User: What surface does this nanobody cover on large ribosomal subunit protein uL14 from Methanosarcina acetivorans?

Target: MKGMRSNIPRALNAGAQIACVDNTGAKVVEIISVKKYRGVKNRMPCAGIGDMCVVSVKKGTPEMRKQVLLAVVVRQKQEFRRPDGLHVSFEDNAMVITDEEGIPKGTDIKGPVAREVAERFPKIGTTASIIV

Starting nanobody: QLQLQESGPGLVKPSETLSLTCTVSGGSISGFLYFWGWIRQPPGKGLEWIGHIFSNGYTDYNPSLENRVTISVDTSKNQFSLKLSSVTAADTAVYYCARWKVGGPLHDPDGPDYRGQGTLVTVSS

Here is the predicted structure of the unmutated complex.
């Protein structure tokens, strides 16, 4: 595509509890596993922006709690570097629930979504109100 | 094409440990989208979810059994196992190994997309 890829440290390990910022009814999810996209699938147990994870819903509506679902990281506190030399960090870590293709289960996302996520998952990008 | 086959002793003495192994063929246990686990059906009763495991070792167990149950995975052998300790006659049942897809009904014994044939385990002196 256009430029070089961003350098995204993956600081969110299995067991981390992360805010769910869509309108599915899930409020907090716990990372069970991370899909190994960039390398061999057993390379990194940790997640960063644009990674898809298997998660367990720990807080939310009764319907959503105890479910094991897929989710994508849309924000991270850990600073990362873009190819133009900009360094970006978000105020929180955040995920949204999706299907296998990255299509959001919800219809709304609270707060900004990293552009790296919107590039990789266009449907998250179209659901987001702000892409940064 | 995916097949799950239970194996283990069909007779277990009271107070001992019930031990079963599920061998998976026609597919890999290491998949990102699946949990592997066990359900059982006591004679004349409905199906009961026992628990499941993800290939990285993450487990979730039926609260009524969790202090007696251990589920393990061995990805190198493409197998997973059940151990249920301190058994009584109430644990006599047909035991099935099964696969659940992430996003599906997690604790529902009717939720698996694949299930083995089942193996009867009788707890008796």
């Amino acid at each position: 595509m256009k430029g070089m890829r961003s350098n995204i440290p993956r600081a969110l390990n299995a067991g981390a509890q992360i805010a769910c910022v869509d309108n599915t009814g899930a409020k907090v999810v716990e990372i069970i596993s991370v899909k190994k996209y960039r390398g061999v699938k057993n390379r990194m147990p940790c997640a960063g922006i644009g990674d898809m994870c298997v998660v367990s819903v720990k807080k939310g509506t009764p319907e959503m709690r105890k479910q094991v679902l897929l989710a994508v990281v849309v924000r991270q506190k850990q600073e990362f570097r873009r190819p133009d030399g900009l360094h970006v960090s978000f105020e929180d870590n955040a995920m949204v629930i999706t299907d296998e293709e990255g299509i959001p289960k919800g219809t709304d996302i609270k707060g900004p979504v990293a552009r790296e996520v919107a590039e990789r998952f266009p449907k998250i990008g179209t659901t987001a109100s702000i892409i940064v | 094409q995916l097949q799950l086959q239970e194996s283990g002793p069909g007779l277990v003495k009271p107070s001992e440990t019930l031990s079963l192994t599920c061998t998976v063929s026609g597919g890999s246990i290491s998949g990102f989208l699946y949990f592997w686990g066990w359900i059982r059906q006591p004679p004349g009763k409905g199906l009961e979810w026992i628990g499941h495991i993800f290939s990285n070792g993450y487990t979730d167990y039926n609260p009524s059994l969790e202090n007696r149950v251990t589920i393990s995975v061995d990805t190198s052998k493409n197998q997973f196992s059940l151990k249920l300790s301190s058994v009584t006659a109430a644990d006599t049942a047909v035991y099935y190994c099964a696969r659940w897809k992430v996003g599906g009904p997690l604790h529902d014994p009717d939720g698996p997309d694949y299930r083995g044939q089942g193996t009867l385990v009788t707890v008796s002196s």

Expert: It covers a face made mostly of strands, where the target's hydrophobic Ile32, Val54, Val68 and Leu70 lie alongside charged residues such as Glu30, Lys58, Lys66 and, in a loop, Glu100. The structures and binding changes here are computed predictions, not observations. Numbering is sequential along each chain and follows no antibody scheme.

User: What's the verdict on the binder mutations Gly31→Asn and Lys101→Arg?

Expert: Favourable: predicted binding improves, and the pair becomes the current lead. In CDR3, Arg101 keeps lysine's salt bridge to target Glu100, while position 31 in CDR1 makes no lasting contact either way. Binder Phe54 also shifts from target Ser33 to Val68. These contacts don't reveal which mutation helps.

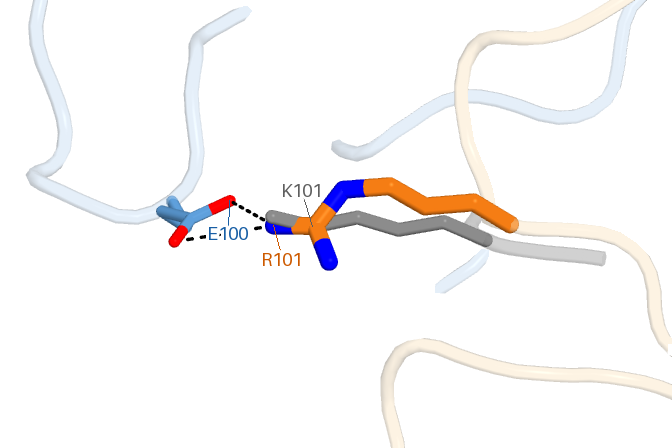
Lys101→Arg beside target Glu100, with the old side chain gray, the new one orange and the target blue. Dashes in these pictures mark polar contacts in a single prediction; the discussion ignores those that don't recur across predictions.

User: Could Leu106→Pro with Pro112→Phe weaken the interaction?

Expert: Unlikely; it is predicted to stay similar, so the current lead stands. In CDR3, Leu106 rests against target Lys66 and Val68, whereas proline meets Gln67. Binder position 112 has no stable target contact before or after.

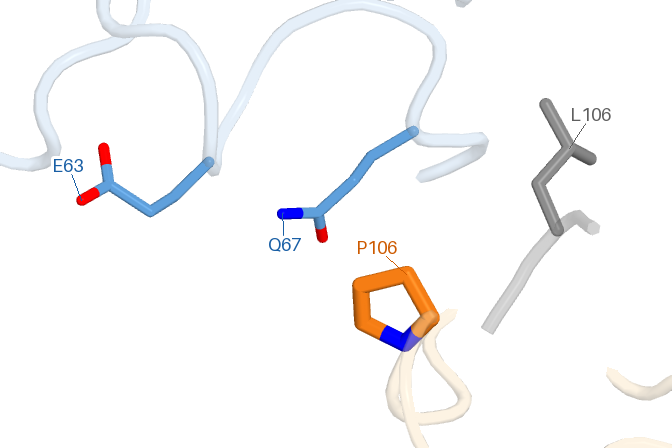
Leu106→Pro near target Glu63 and Gln67, with the old binder overlaid on the new pose.

User: True or false: Asn56→Trp with Arg101→Tyr would boost affinity.

Expert: False; predicted affinity falls sharply, and neither is kept. In the current lead, Asn56 in CDR2 hydrogen-bonds to the backbone of target Ile32, and Arg101 pairs with target Glu100. The mutant can't be placed reliably. A bulky ring may fit poorly at either site, but this step doesn't separate them.

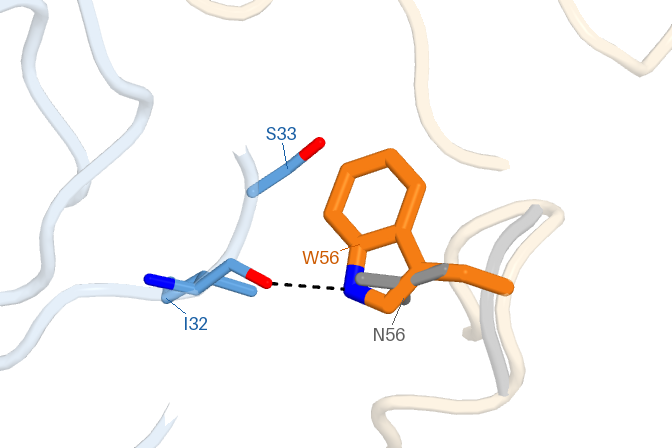
Asn56→Trp with target Ile32 and Ser33.

User: Does Phe32→Gln do anything to binding at all?

Expert: Yes, it weakens predicted binding, so phenylalanine stays. This CDR1 ring lies against target Ser33, Val34, Lys35, Cys53, Val54 and Leu70. Glutamine offers only a hydrogen bond to the Val34 backbone. Even with new bonds from binder Tyr58 and His107 to target Lys58 and Glu63, that apparently can't replace broad nonpolar packing.

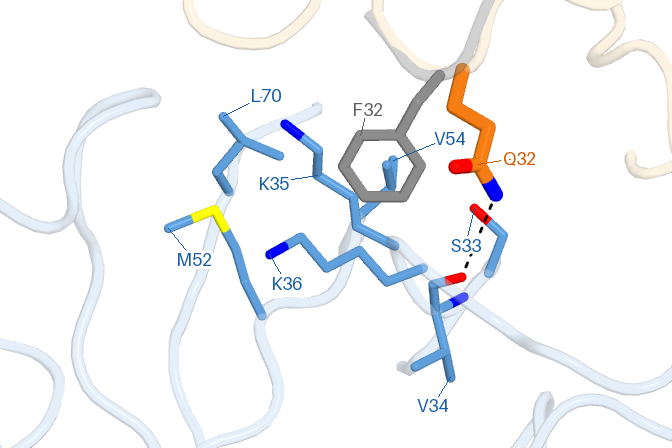
Phe32→Gln among target residues including Val34, Lys35, Val54 and Leu70.

User: What's the verdict on Phe54→Leu with Val102→Tyr?

Expert: Unfavourable, with much weaker predicted binding, and the pair is dropped. Phe54 in CDR2 covers target Ile32, Val54 and Val68, while Val102 in CDR3 nestles against target Val54, Val68, Leu69 and Leu70. No trustworthy arrangement emerges for the mutant. Leucine may cover too little, or tyrosine may crowd the patch.

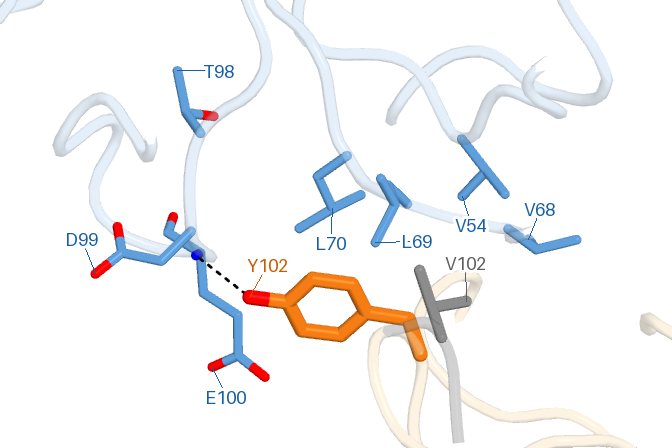
Val102→Tyr with target residues including Val54, Val68, Leu69 and Leu70.

User: Could Leu106→Pro alone weaken the interaction?

Expert: Unlikely; it is expected to strengthen it, and it joins the current lead. Proline trades target Lys66 for Gln67 and this time retains Val68. That small shift doesn't clearly explain the gain. Since the earlier pairing with Pro112→Phe is neutral, that mutation seems to cancel the benefit.

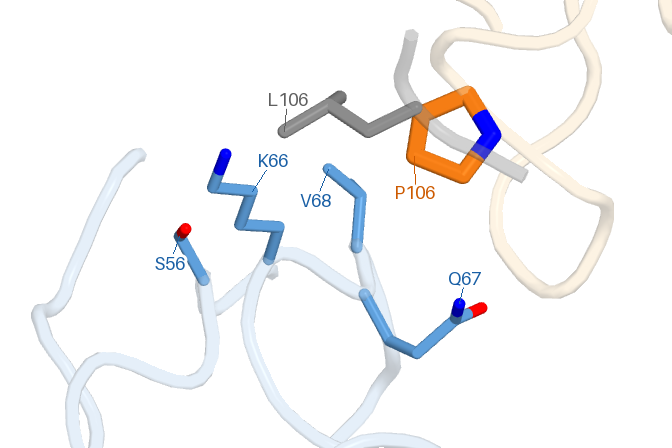
Leu106→Pro beside target Lys66, Gln67 and Val68.

User: True or false: Pro106→Arg with Asp110→Asn would boost affinity.

Expert: False; computed affinity goes down, and both are discarded. Arg106 loses proline's contact with target Gln67 but hydrogen-bonds to target Ser56 and the backbones of Arg65 and Lys66. It also brings positive charge near target Lys58, and binder His107 loses its hold on target Lys66. Repulsion may outweigh the new bonds, though an indirect effect from CDR3 position 110, which makes no steady contact, remains possible.

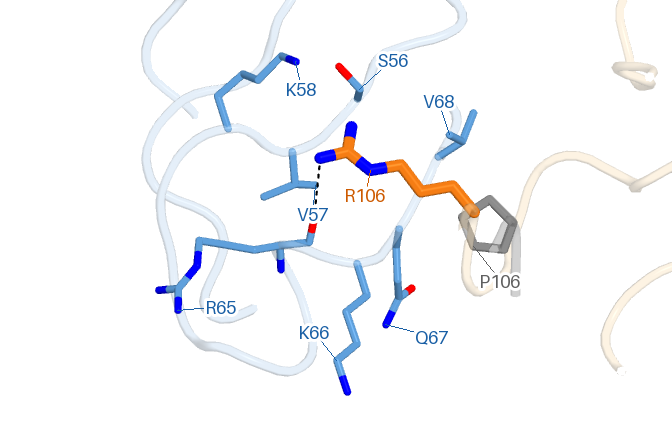
Pro106→Arg with target residues including Ser56, Lys58, Arg65 and Lys66.

User: Does Tyr58→Met do anything to binding?

Expert: Not really; it is modelled as neutral, and tyrosine stays. The CDR2 tyrosine touches target Glu30 and Ile32, while methionine keeps only Ile32. A flexible nonpolar side chain seems an adequate substitute for the ring.

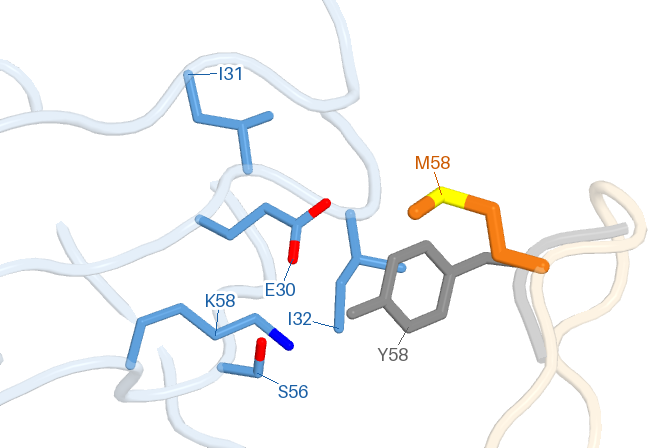
Tyr58→Met near target Glu30, Ile32 and Lys58.

User: What's the verdict on Asn56→Ile with Tyr58→Glu?

Expert: Unfavourable, with weaker predicted binding, so the current lead is unchanged. Isoleucine replaces the hydrogen bond to the target's Ile32 backbone with packing against Ile32 and Ser33. Glutamate still touches Ile32 but puts negative charge close to target Glu30. That repulsion is a plausible cause, although the two mutations aren't separated.

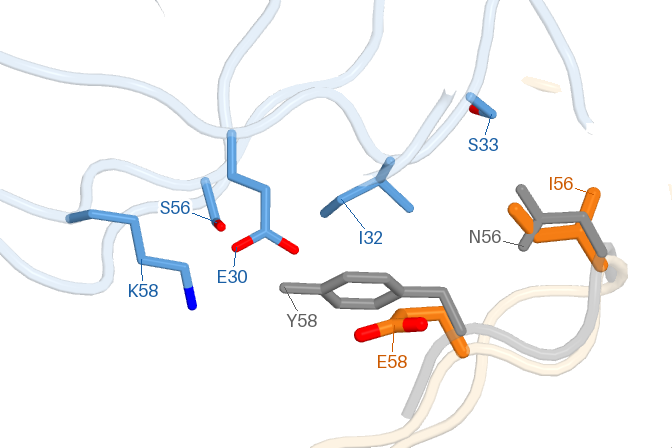
Tyr58→Glu and Asn56→Ile beside target Glu30, Ile32 and Ser33.

User: Could Pro106→Tyr weaken the interaction?

Expert: Unlikely; predicted binding stays similar, and proline is retained. Tyrosine keeps target Gln67 and Val68 and adds Lys66, while binder Gly104 gains a backbone hydrogen bond with target Val68. The site evidently has room for a ring, but the extra contacts bring no clear benefit.

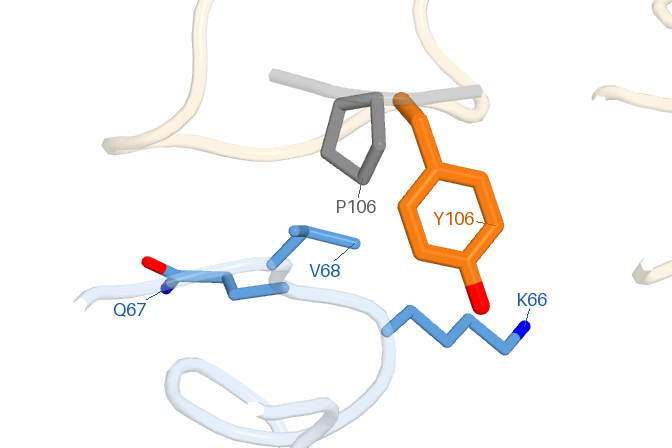
Pro106→Tyr with target Lys66, Gln67 and Val68.

User: True or false: Phe35→Lys with Val102→Trp would boost affinity.

Expert: False; modelled affinity drops steeply, and neither carries forward. The binder's Phe35, in CDR1, and Val102 both lean on target Val68. The mutant's placement is too uncertain to read contacts from. A charge beside that hydrophobic patch could be costly, and tryptophan, like tyrosine earlier, may be too large for valine's place.

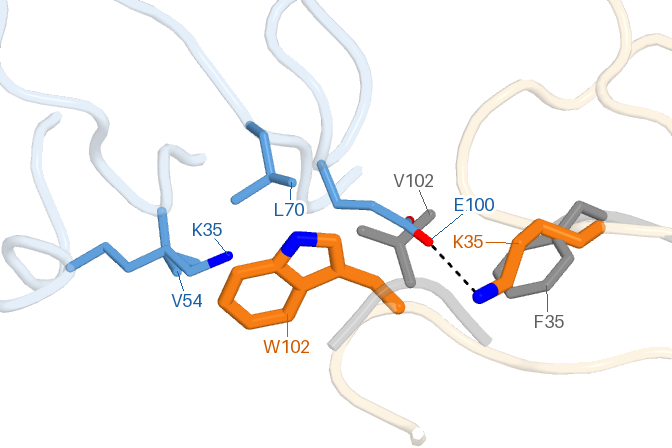
Val102→Trp and Phe35→Lys with target Lys35, Val54, Leu70 and Glu100, the old binder overlaid on the new pose.

User: Does Gly103→Phe do anything to binding at all?

Expert: Yes, it greatly weakens predicted binding, so glycine stays. The backbone hydrogen bond between this CDR3 position and target Val68 survives, and the ring reaches target Leu70, Thr98, Asp99 and Glu100. However, binder Phe32, Leu33 and Pro106 lose contact with target Cys53, Leu70 and Val68, respectively. The added bulk seems to disturb the surrounding fit.

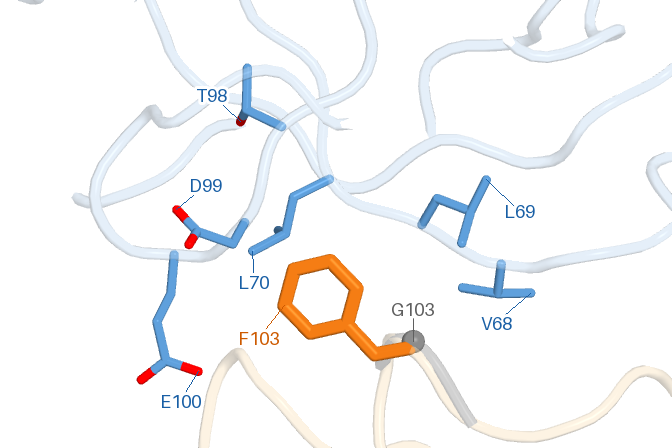
Gly103→Phe among target residues including Val68, Leu70, Thr98 and Glu100.

User: What's the verdict on Asn56→Thr with Trp100→Tyr?

Expert: Mildly favourable: predicted binding improves slightly, and both enter the current lead. Threonine gives up the hydrogen bond to the target's Ile32 backbone and sits against Ser33. Binder position 100, in CDR3, has no persistent contact in either form. Elsewhere, binder Phe32 picks up target Met52, and binder Tyr58 hydrogen-bonds to target Lys58. Neither mutation can be credited alone.

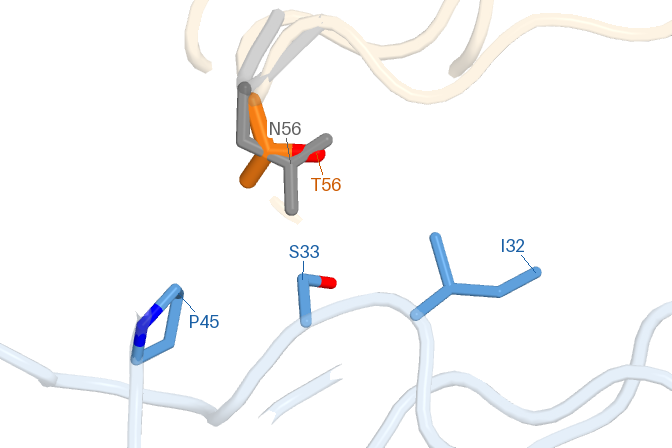
Asn56→Thr near target Ile32, Ser33 and Pro45.

User: Could Thr56→Ser with Tyr100→Phe weaken the interaction?

Expert: Unlikely; it is expected to stay similar, so the current lead holds. Serine exchanges the contact with target Ser33 for a hydrogen bond to the Ile32 backbone, and binder position 100 still has no steady partner. Small polar residues at binder position 56 appear to work either way.

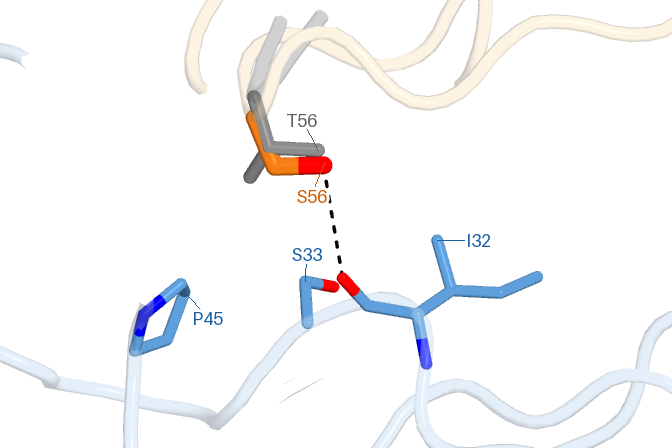
Thr56→Ser near target Ile32, Ser33 and Pro45.

User: True or false: Arg101→Lys would boost affinity.

Expert: False; predicted affinity stays level, and arginine is kept. Both positive side chains form the salt bridge with target Glu100. This cautions against crediting arginine for the first step's gain, although the surrounding sequence now differs.

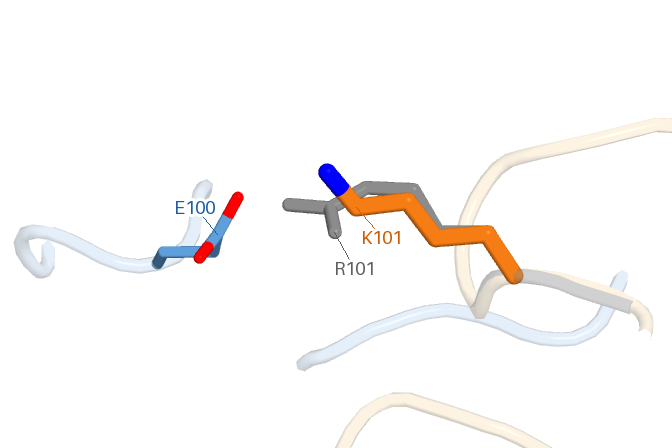
Arg101→Lys beside target Glu100.

User: Does Arg101→His do anything to binding?

Expert: Not really; the prediction is neutral, and arginine remains. Histidine, shorter and mostly uncharged, only grazes target Glu100. Losing the salt bridge at so little cost suggests that it contributes little here.

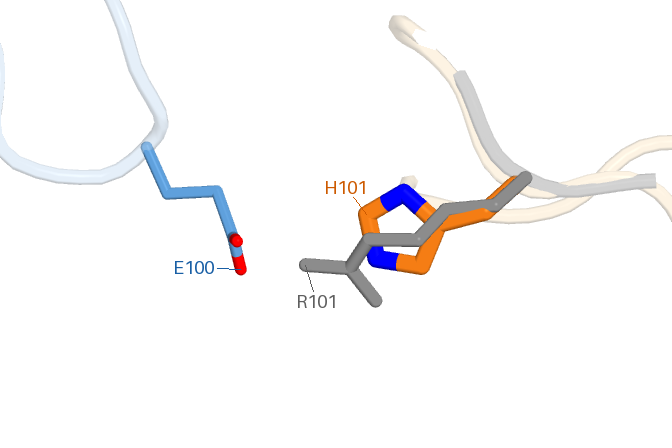
Arg101→His beside target Glu100.

User: Which design comes out best overall?

Expert: The current lead, carrying Gly31→Asn, Asn56→Thr, Trp100→Tyr, Lys101→Arg and Leu106→Pro. It is predicted to bind far better than the starting nanobody, with a confidently modelled interface.

Its sequence: QLQLQESGPGLVKPSETLSLTCTVSGGSISNFLYFWGWIRQPPGKGLEWIGHIFSTGYTDYNPSLENRVTISVDTSKNQFSLKLSSVTAADTAVYYCARYRVGGPPHDPDGPDYRGQGTLVTVSS

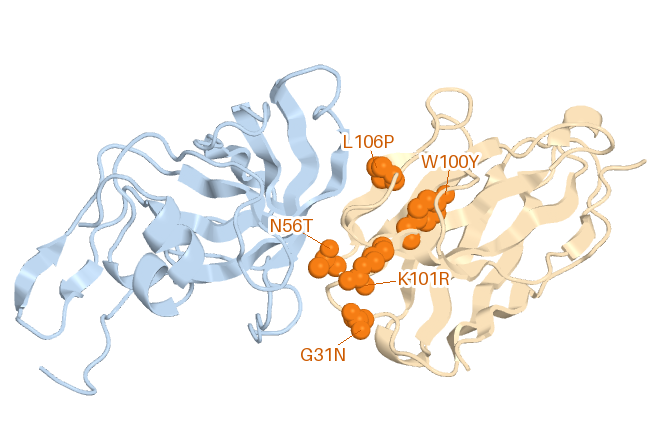
The whole final complex, with the target pale blue, the binder pale orange and side chains that differ from the start as orange spheres.

User: What does this target want from a binder?

Expert: The predictions favour close nonpolar packing over the target's Ile32, Val54, Val68 and Leu70. On the binder, that means an aromatic ring at 32 and a glycine at 103, whose backbone pairs with target Val68. The binder's Phe35, Phe54 and compact Val102 also look worth preserving, though that evidence comes from paired mutations.

Around this core, they favour a small polar residue at binder position 56, tyrosine or methionine at 58, and proline or tyrosine at 106. Position 101 accepts arginine, lysine or histidine.

They argue against bulk at binder position 103 and probably 102, and against swapping core rings for polar or charged side chains. More tentatively, they disfavour negative charge near target Glu30 and positive charge near target Lys58. Extra hydrogen bonds are not expected to make up for disturbed hydrophobic packing.